An aspartate in a loop, flanked by a lysine and an arginine, marks the site this nanobody addresses on the short form salivary protein D7R2 from Cellia. The site also takes in nearby helices and the end of the target's chain.

Target sequence: MFKKLLLSVGLVWCLISLGQARKESTVEECEKNIGDSLKDRVCELRQYTPVSSDDMDKHMQCVLEVVGFVDGNGEVKESVLLELLQRVDSGVNHAANMKKCVTEASTSGSDKKANTFYTCFLGTSSLAGFKNAVDYNELLKAGKMQTSDPFDMNRVAALIKEIDDGLC

Starting nanobody: QLQLVESGGGLVQAGGSLRLSCTASGSAVSMGWFRQGPGKEREFVAYIYLSVGRQYYADSVKGRFTISRDNAKNTLYLQMNSLKSEDTAVYYCAARASFSYPDSMVWGKGTRVTVSS

Folding the sequences together gives this model.
Amino acid sequence: MFKKLLLSVGLVWCLISLGQARKESTVEECEKNIGDSLKDRVCELRQYTPVSSDDMDKHMQCVLEVVGFVDGNGEVKESVLLELLQRVDSGVNHAANMKKCVTEASTSGSDKKANTFYTCFLGTSSLAGFKNAVDYNELLKAGKMQTSDPFDMNRVAALIKEIDDGLC
Amino acid sequence: QLQLVESGGGLVQAGGSLRLSCTASGSAVSMGWFRQGPGKEREFVAYIYLSVGRQYYADSVKGRFTISRDNAKNTLYLQMNSLKSEDTAVYYCAARASFSYPDSMVWGKGTRVTVSS
């Protein structure tokens, strides 16, 4: 009984998650805590402008962790992200692009992995699908859409515009 | 062409106050203040997104500095209270005319603030 409980994948993952709690639960909270060097660029960063800096490394770790695409160590949740990419943009080989950018991020320190992946992936043919996937999950985490609401490009764009109009 | 003119710099004793002004000749979507101390790189101080009024402050100035604007005069202010010697710098007004890609930032010539102990 003890060994079977420890080998349960669900129980192990719950314990790992509890040990690495992030306080931000929305992208807006990540933005409120953004580093000083980026405080004048928040609206620019919301247009998916890549930036190479320590402050951007911390910010992208927050954003991608909140939207559920990286873990607390900056490792990409490949199956989660790939499944959503295939739903929002079925015409692109996202798996190949993901392998390339996960490999590139694997050579970075844990504090830089998320931003390395982000910057790499925006430079691939997955760009449009990735923007849509991040936007959709931002809306879910903000309570602007529900998990029962399927991805709809026009609705996602309209709701993101409402957020941007209130921030910019 | 968006242009920025700063004023209000000077010499002040530690613990004192100073108000900087920046007048813009054109439309901006966001404006703020940066500073460069002796031998240091330019750093962020305070910023405002003009349509919505959202404000950001560097951690080192929170609670001491206040950014504000007068839309009628197209003028941005930085009220600096409880000044410290580490606040000594050239203060630059900066603004963006749009939220487009990052090279749209326009800079003033700067105004010097010296805080003596």
């Amino acid at each position: 009984m003890f060994k079977k409980l420890l080998l349960s994948v669900g129980l192990v993952w719950c314990l790992i998650s509890l040990g690495q709690a992030r306080k931000e639960s929305t992208v807006e909270e990540c933005e409120k805590n953004i580093g000083d060097s980026l405080k004048d660029r928040v609206c620019e960063l919301r247009q998916y402008t890549p930036v190479s800096s320590d402050d951007m490394d911390k910010h992208m770790q927050c954003v991608l962790e909140v939207v559920g695409f990286v873990d607390g160590n900056g490792e990409v949740k490949e199956s989660v992200l790939l499944e959503l990419l295939q739903r929002v943009d079925s015409g692109v080989n996202h798996a190949a692009n993901m392998k390339k950018c996960v490999t590139e991020a694997s050579t970075s320190g844990s504090d830089k992995k998320a931003n390395t992946f982000y910057t790499c992936f925006l430079g691939t043919s997955s760009l449009a699908g990735f923007k849509n996937a991040v936007d959709y999950n931002e809306l879910l985490k903000a309570g602007k859409m529900q998990t029962s609401d399927p991805f709809d490009m026009n609705r996602v764009a309209a709701l993101i515009k409402e957020i941007d109009d209130g921030l910019c | 062409q968006l242009q920025l003119v700063e004023s209000g710099g000077g010499l002040v004793q530690a613990g004192g106050s100073l108000r900087l002004s920046c007048t813009a000749s054109g439309s901006a979507v966001s404006m703020g203040w940066f500073r460069q101390g002796p031998g240091k790189e330019r750093e962020f101080v305070a910023y405002i997104y003009l349509s919505v009024g959202r404000q950001y402050y560097a951690d080192s100035v929170k609670g001491r500095f206040t950014i504000s604007r007068d839309n009628a005069k197209n003028t941005l202010y930085l009220q600096m209270n409880s000044l410290k010697s580490e606040d000594t710098a050239v203060y630059y007004c900066a603004a963006r005319a749009s939220f487009s890609y990052p090279d749209s930032m326009v800079w003033g010539k700067g105004t010097r603030v010296t805080v003596s102990s």

All structures and changes in binding described here are computed by a model that assesses predicted interfaces, and none is measured. Residues are numbered sequentially along each chain, not by an antibody scheme, and the target's aspartate is D40. Each step makes one mutation in the parent, meaning the best design so far, and is judged against it.

## Step 1: F99→I

Problem: The binder's F99, in its third hypervariable loop, rests against target residues C43 and C168. What happens when F99→I replaces the ring with a branched aliphatic side chain?

Solution: Predicted binding is far weaker, and the parent stays. The model cannot place this variant with confidence, so there are no new contacts to interpret. Isoleucine branches right next to the backbone and may restrict the shapes the loop can take.

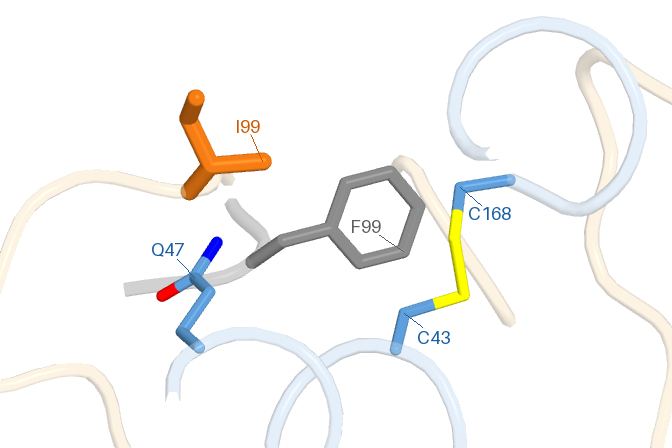
F99→I, with the variant laid onto the parent's pose, showing the old side chain in gray, the new one in orange and target residues C43, Q47 and C168 in blue. Here and below, any dashes link polar atoms that lie close in one sampled model; the text goes by what most predictions agree on, which may be fewer bonds.

## Step 2: M105→K

Problem: The binder's M105 only grazes the target's D40. How does M105→K, which adds a positive charge at a similar length, fare?

Solution: Predicted affinity rises, and the variant becomes the parent. K105 forms a salt bridge with D40, while the binder's R96 loses its hydrogen bond to that residue's backbone. The new charge pair probably outweighs the loss.

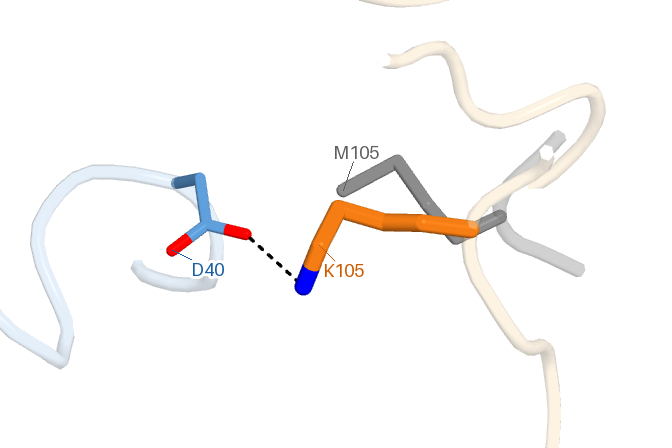
M105→K beside target residue D40.

## Step 3: Y101→R

Problem: The binder's Y101 lies against the target's T49. What does Y101→R do?

Solution: Predicted binding is essentially unchanged, and the mutation is not kept. R101 finds no lasting partner on the target, but the binder's R96 regains its hydrogen bond to the backbone of target D40. Either these changes offset each other or the T49 contact is worth little.

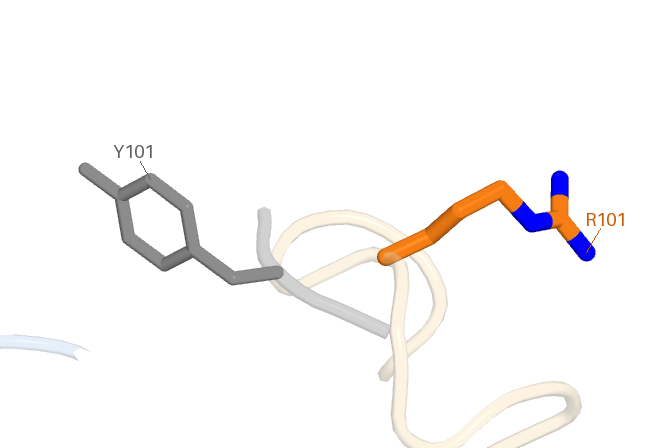
Y101→R, with the parent laid onto the new pose and no target residue near enough to draw.

## Step 4: Y56→N

Problem: The ring of binder Y56 sits against target residues K39 and V42. How does the model respond to the smaller, polar side chain of Y56→N?

Solution: The mutation is predicted to be tolerated, with no clear gain, so the parent keeps Y56. N56 gives up V42 but still touches K39 and hydrogen bonds to its backbone. Elsewhere, binder R54 gains a hydrogen bond to the backbone of target L167, and binder Y49 loses one to that of D40. The new polar contacts may make up for the missing ring.

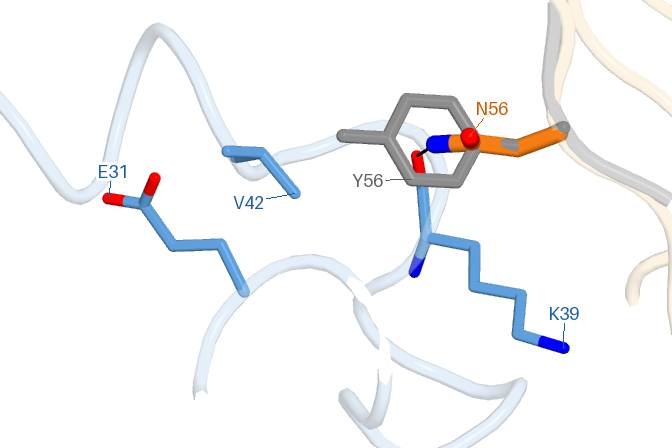
Y56→N with target residues E31, K39 and V42.

## Step 5: F99→L

Problem: Binder F99 still touches the target's C43 and C168. What follows from F99→L, whose side chain branches one carbon further out than isoleucine's?

Solution: Predicted affinity holds about level, and the parent is retained. L99 touches only C168. Binder Y49 picks up contact with C168 but loses hydrogen bonds to the target backbone at K39 and V42, and binder Y101 reaches target Q47. The aromatic ring appears dispensable, and the contrast with isoleucine suggests that shape near the backbone matters.

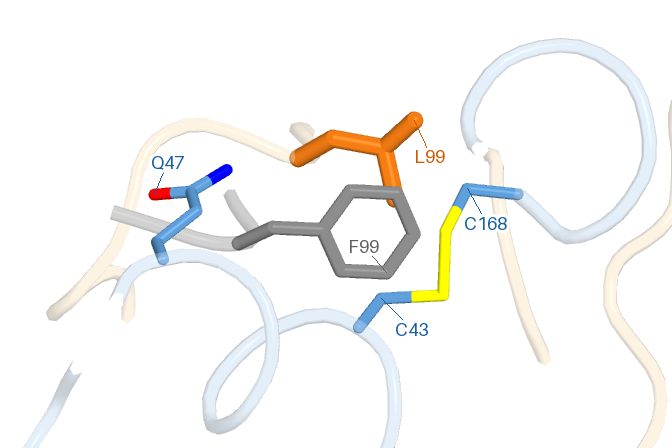
F99→L with target residues C43, Q47 and C168.

## Step 6: Y56→L

Problem: Binder Y56 leans on the target's K39 and V42. What is the effect of Y56→L, which leaves a purely hydrophobic side chain?

Solution: The mutation is predicted to be severely damaging and is dropped. L56 keeps K39 and loses V42, but asparagine loses V42 too without penalty. A plausible difference is that tyrosine and asparagine both have side chains that can hydrogen bond, which leucine lacks.

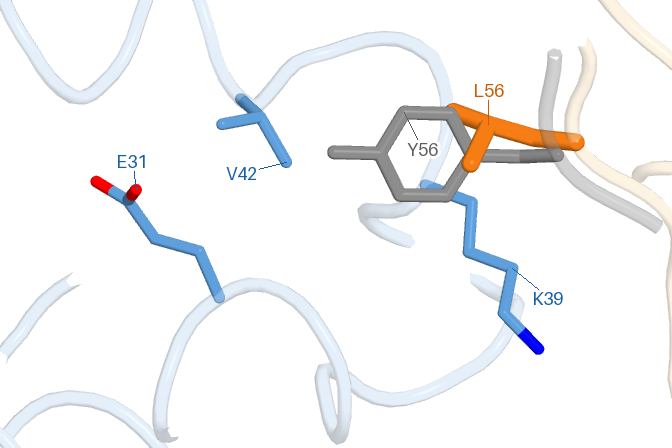
Y56→L with target residues E31, K39 and V42.

## Step 7: Y49→K

Problem: Binder Y49 hydrogen bonds to the target backbone at K39, D40, R41 and V42, and presses against D40 and C43. What comes of placing a positive charge here with Y49→K?

Solution: By the model, the variant is much less likely to bind, and Y49 stays. No reliable arrangement of the complex emerges. A flexible lysine probably cannot stand in for a rigid ring that holds a hydroxyl against the backbone, even with an acidic residue nearby.

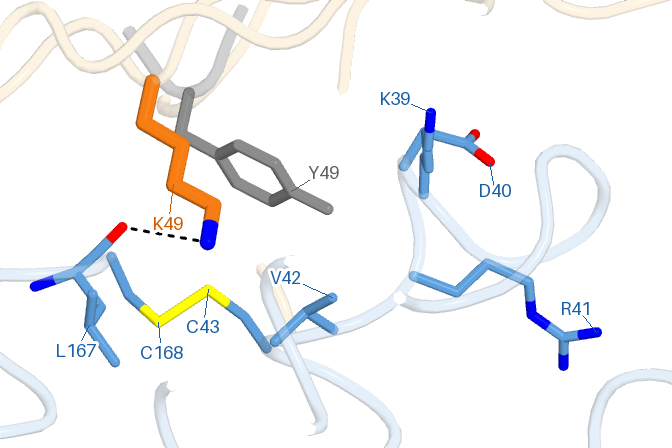
Y49→K with target residues K39 through C43, L167 and C168.

## Step 8: K105→S

Problem: The parent's K105 forms a salt bridge with target D40. How does the short, neutral side chain of K105→S compare?

Solution: Predicted binding is reduced, so lysine is kept. S105 makes no stable contact with the target, and the salt bridge between binder D59 and target K39 also disappears. With both methionine and serine ranking below lysine, the position seems to favor a positive charge that can reach D40.

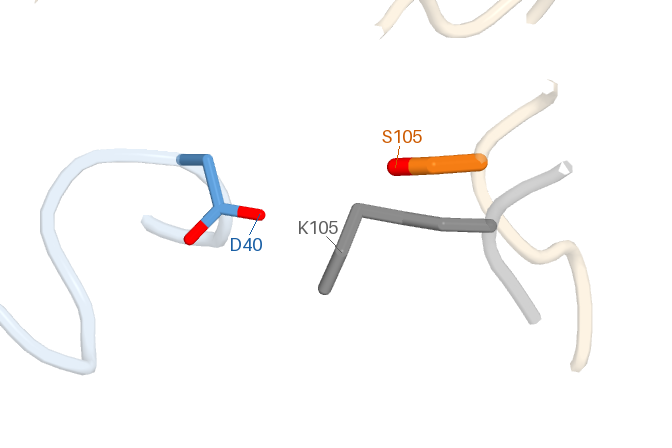
K105→S beside target residue D40.

## Step 9: R54→N

Problem: Binder R54 lies along L167, near the end of the target's chain. What happens when R54→N shortens the side chain and removes its charge?

Solution: Predicted affinity falls sharply, and the parent stands. N54 hydrogen bonds to the target backbone at G166 and L167, while binder Y49 loses its bond to the backbone of K39. The new bonds apparently cannot replace arginine's long contact surface or its charge, so added hydrogen bonds alone are a poor guide.

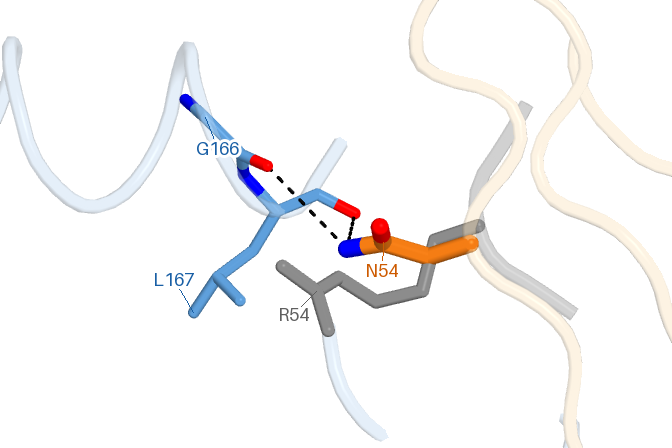
R54→N with target residues G166 and L167.

## Step 10: R54→L

Problem: The target residue that binder R54 rests on, L167, is hydrophobic. What does R54→L do by offering it another leucine?

Solution: Predicted binding is weaker, though the drop is smaller than with asparagine, and R54 remains. L54 only brushes L167. Matching hydrophobic character seems insufficient without arginine's reach, and the lost charge may count as well.

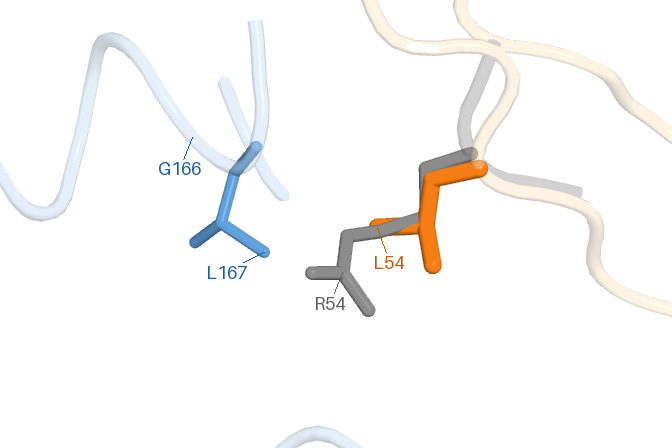
R54→L with target residues G166 and L167.

## Step 11: Y101→S

Problem: Binder Y101 contacts the target's T49. How does the design fare when Y101→S trims it to a small polar side chain?

Solution: The model predicts about the same binding, and the parent carries on. S101 has no persistent target contact, and nothing is gained elsewhere. This supports the idea that the T49 contact contributes little.

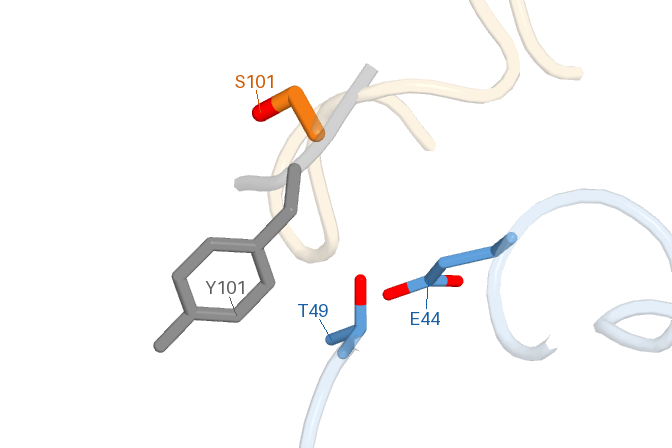
Y101→S with target residues E44 and T49.

## Step 12: S100→Y

Problem: Binder S100 has no regular partner on the target. What results from adding a large ring through S100→Y?

Solution: The mutation is predicted to be tolerated without benefit, and it is not carried forward. Y100 settles against target Q47. That contact may be too peripheral or too exposed to matter.

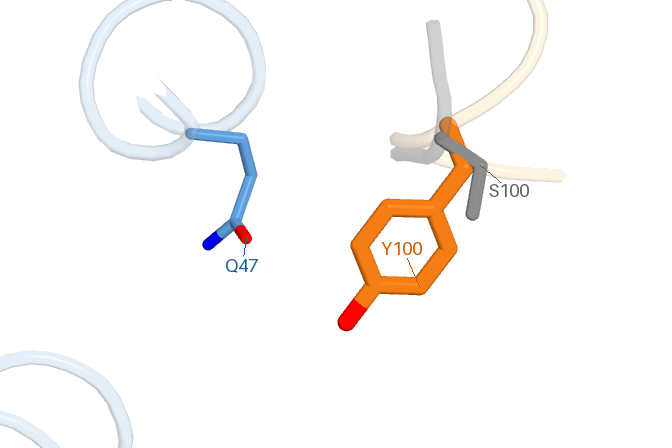
S100→Y beside target residue Q47.

## Step 13: Y49→L

Problem: Binder Y49 both touches target D40 and C43 and hydrogen bonds to the backbone from K39 to V42. What does Y49→L, hydrophobic but without a ring or hydroxyl, do?

Solution: Predicted binding is greatly reduced, and tyrosine is retained. L49 touches only C43, and its backbone hydrogen bonds are gone. Together with the lysine result, this suggests that the target loop favors the combination of a flat ring and a precisely placed hydroxyl.

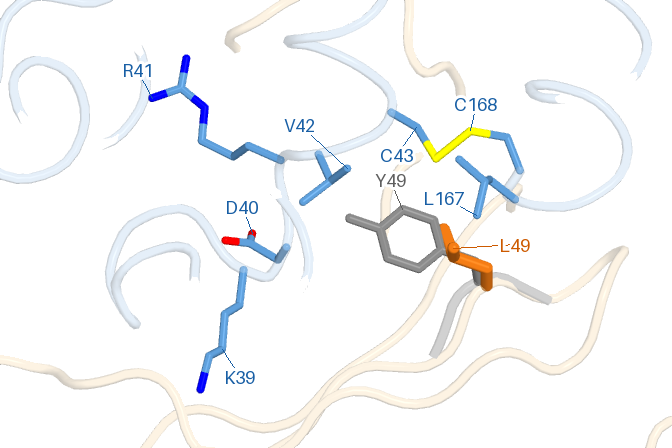
Y49→L with target residues K39 through C43, L167 and C168.

## Step 14: F99→G

Problem: Binder F99 rests on the target's C43 and C168. What happens when F99→G removes the side chain altogether?

Solution: Predicted binding is far stronger, and this variant is the new parent. G99 itself has no steady contact, but the interface rearranges. Binder V29 now meets target C168, and binder Y49 settles against V42 and L167 while giving up C43 and its hydrogen bond to the D40 backbone. Binder V52 loses touch with L167.

Glycine may clear space or let the loop bend so that other residues fit better. That reading would also explain why leucine, still bulky, changes little and why the more constraining isoleucine fares badly.

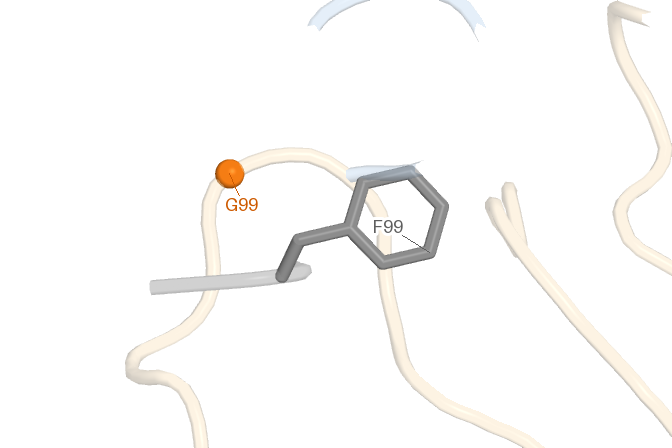
F99→G, with the earlier binder laid onto the new pose and no target residue close enough to show.

## Step 15: Y101→R

Problem: In the parent carrying G99, binder Y101 no longer has a steady target contact. What does Y101→R do in this setting?

Solution: The mutation is predicted to be advantageous and is kept. R101 has no stable contact either, so a direct interaction does not explain the gain. Binder R96 acquires a hydrogen bond to the backbone of target C168, and binder P102 meets C43 and Q47, which suggests a shift in the loop. The same mutation is neutral in step 3, so its effect appears to depend on the residue at 99.

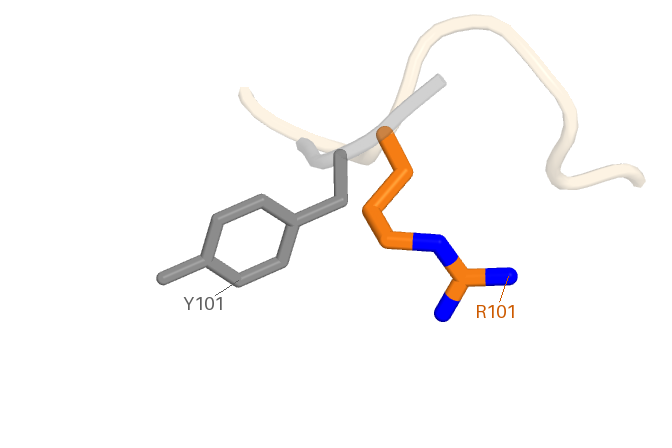
Y101→R in the binder carrying G99, with no target residue near enough to draw.

## What the predictions favor

The best design overall carries M105→K + F99→G + Y101→R. Its predicted binding is far stronger than that of the start, and its interface is modelled with confidence.

Final nanobody: QLQLVESGGGLVQAGGSLRLSCTASGSAVSMGWFRQGPGKEREFVAYIYLSVGRQYYADSVKGRFTISRDNAKNTLYLQMNSLKSEDTAVYYCAARASGSRPDSKVWGKGTRVTVSS

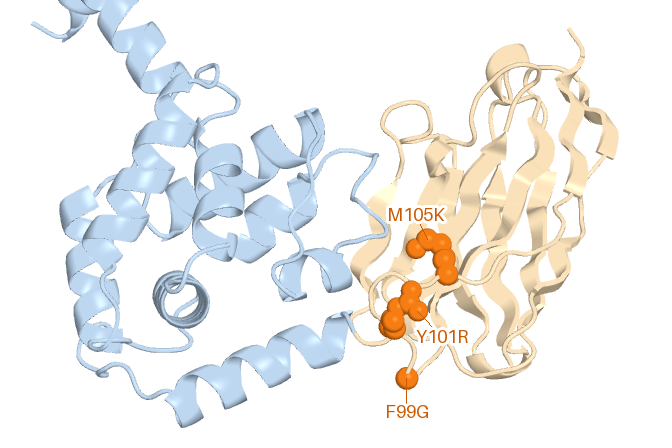
The whole final complex, with the target in pale blue, the binder in pale orange and the side chains that differ from the start as orange spheres.

The predictions favor a binder that grips the target loop around D40. A tyrosine at binder position 49 hydrogen bonds to the backbone there, and a lysine at 105 pairs with the aspartate's charge. The binder's F34, Y47 and F44 add aromatic contacts with D40 or K39, though no step tests them.

Binder position 54 does best with arginine, which in the final model lies along target L167 and forms a salt bridge with E31. Position 56 favors a side chain that can both pack and hydrogen bond: asparagine is tolerated, and the retained tyrosine ends up bonded to the backbone of target E31. In the binder's third loop, glycine at 99 and, alongside it, arginine at 101 seem to help indirectly, by letting other residues meet the target near C43 and C168.

The predictions disfavor lysine or leucine at 49, shorter neutral side chains at 54, leucine at 56, isoleucine at 99 and loss of the positive charge at 105.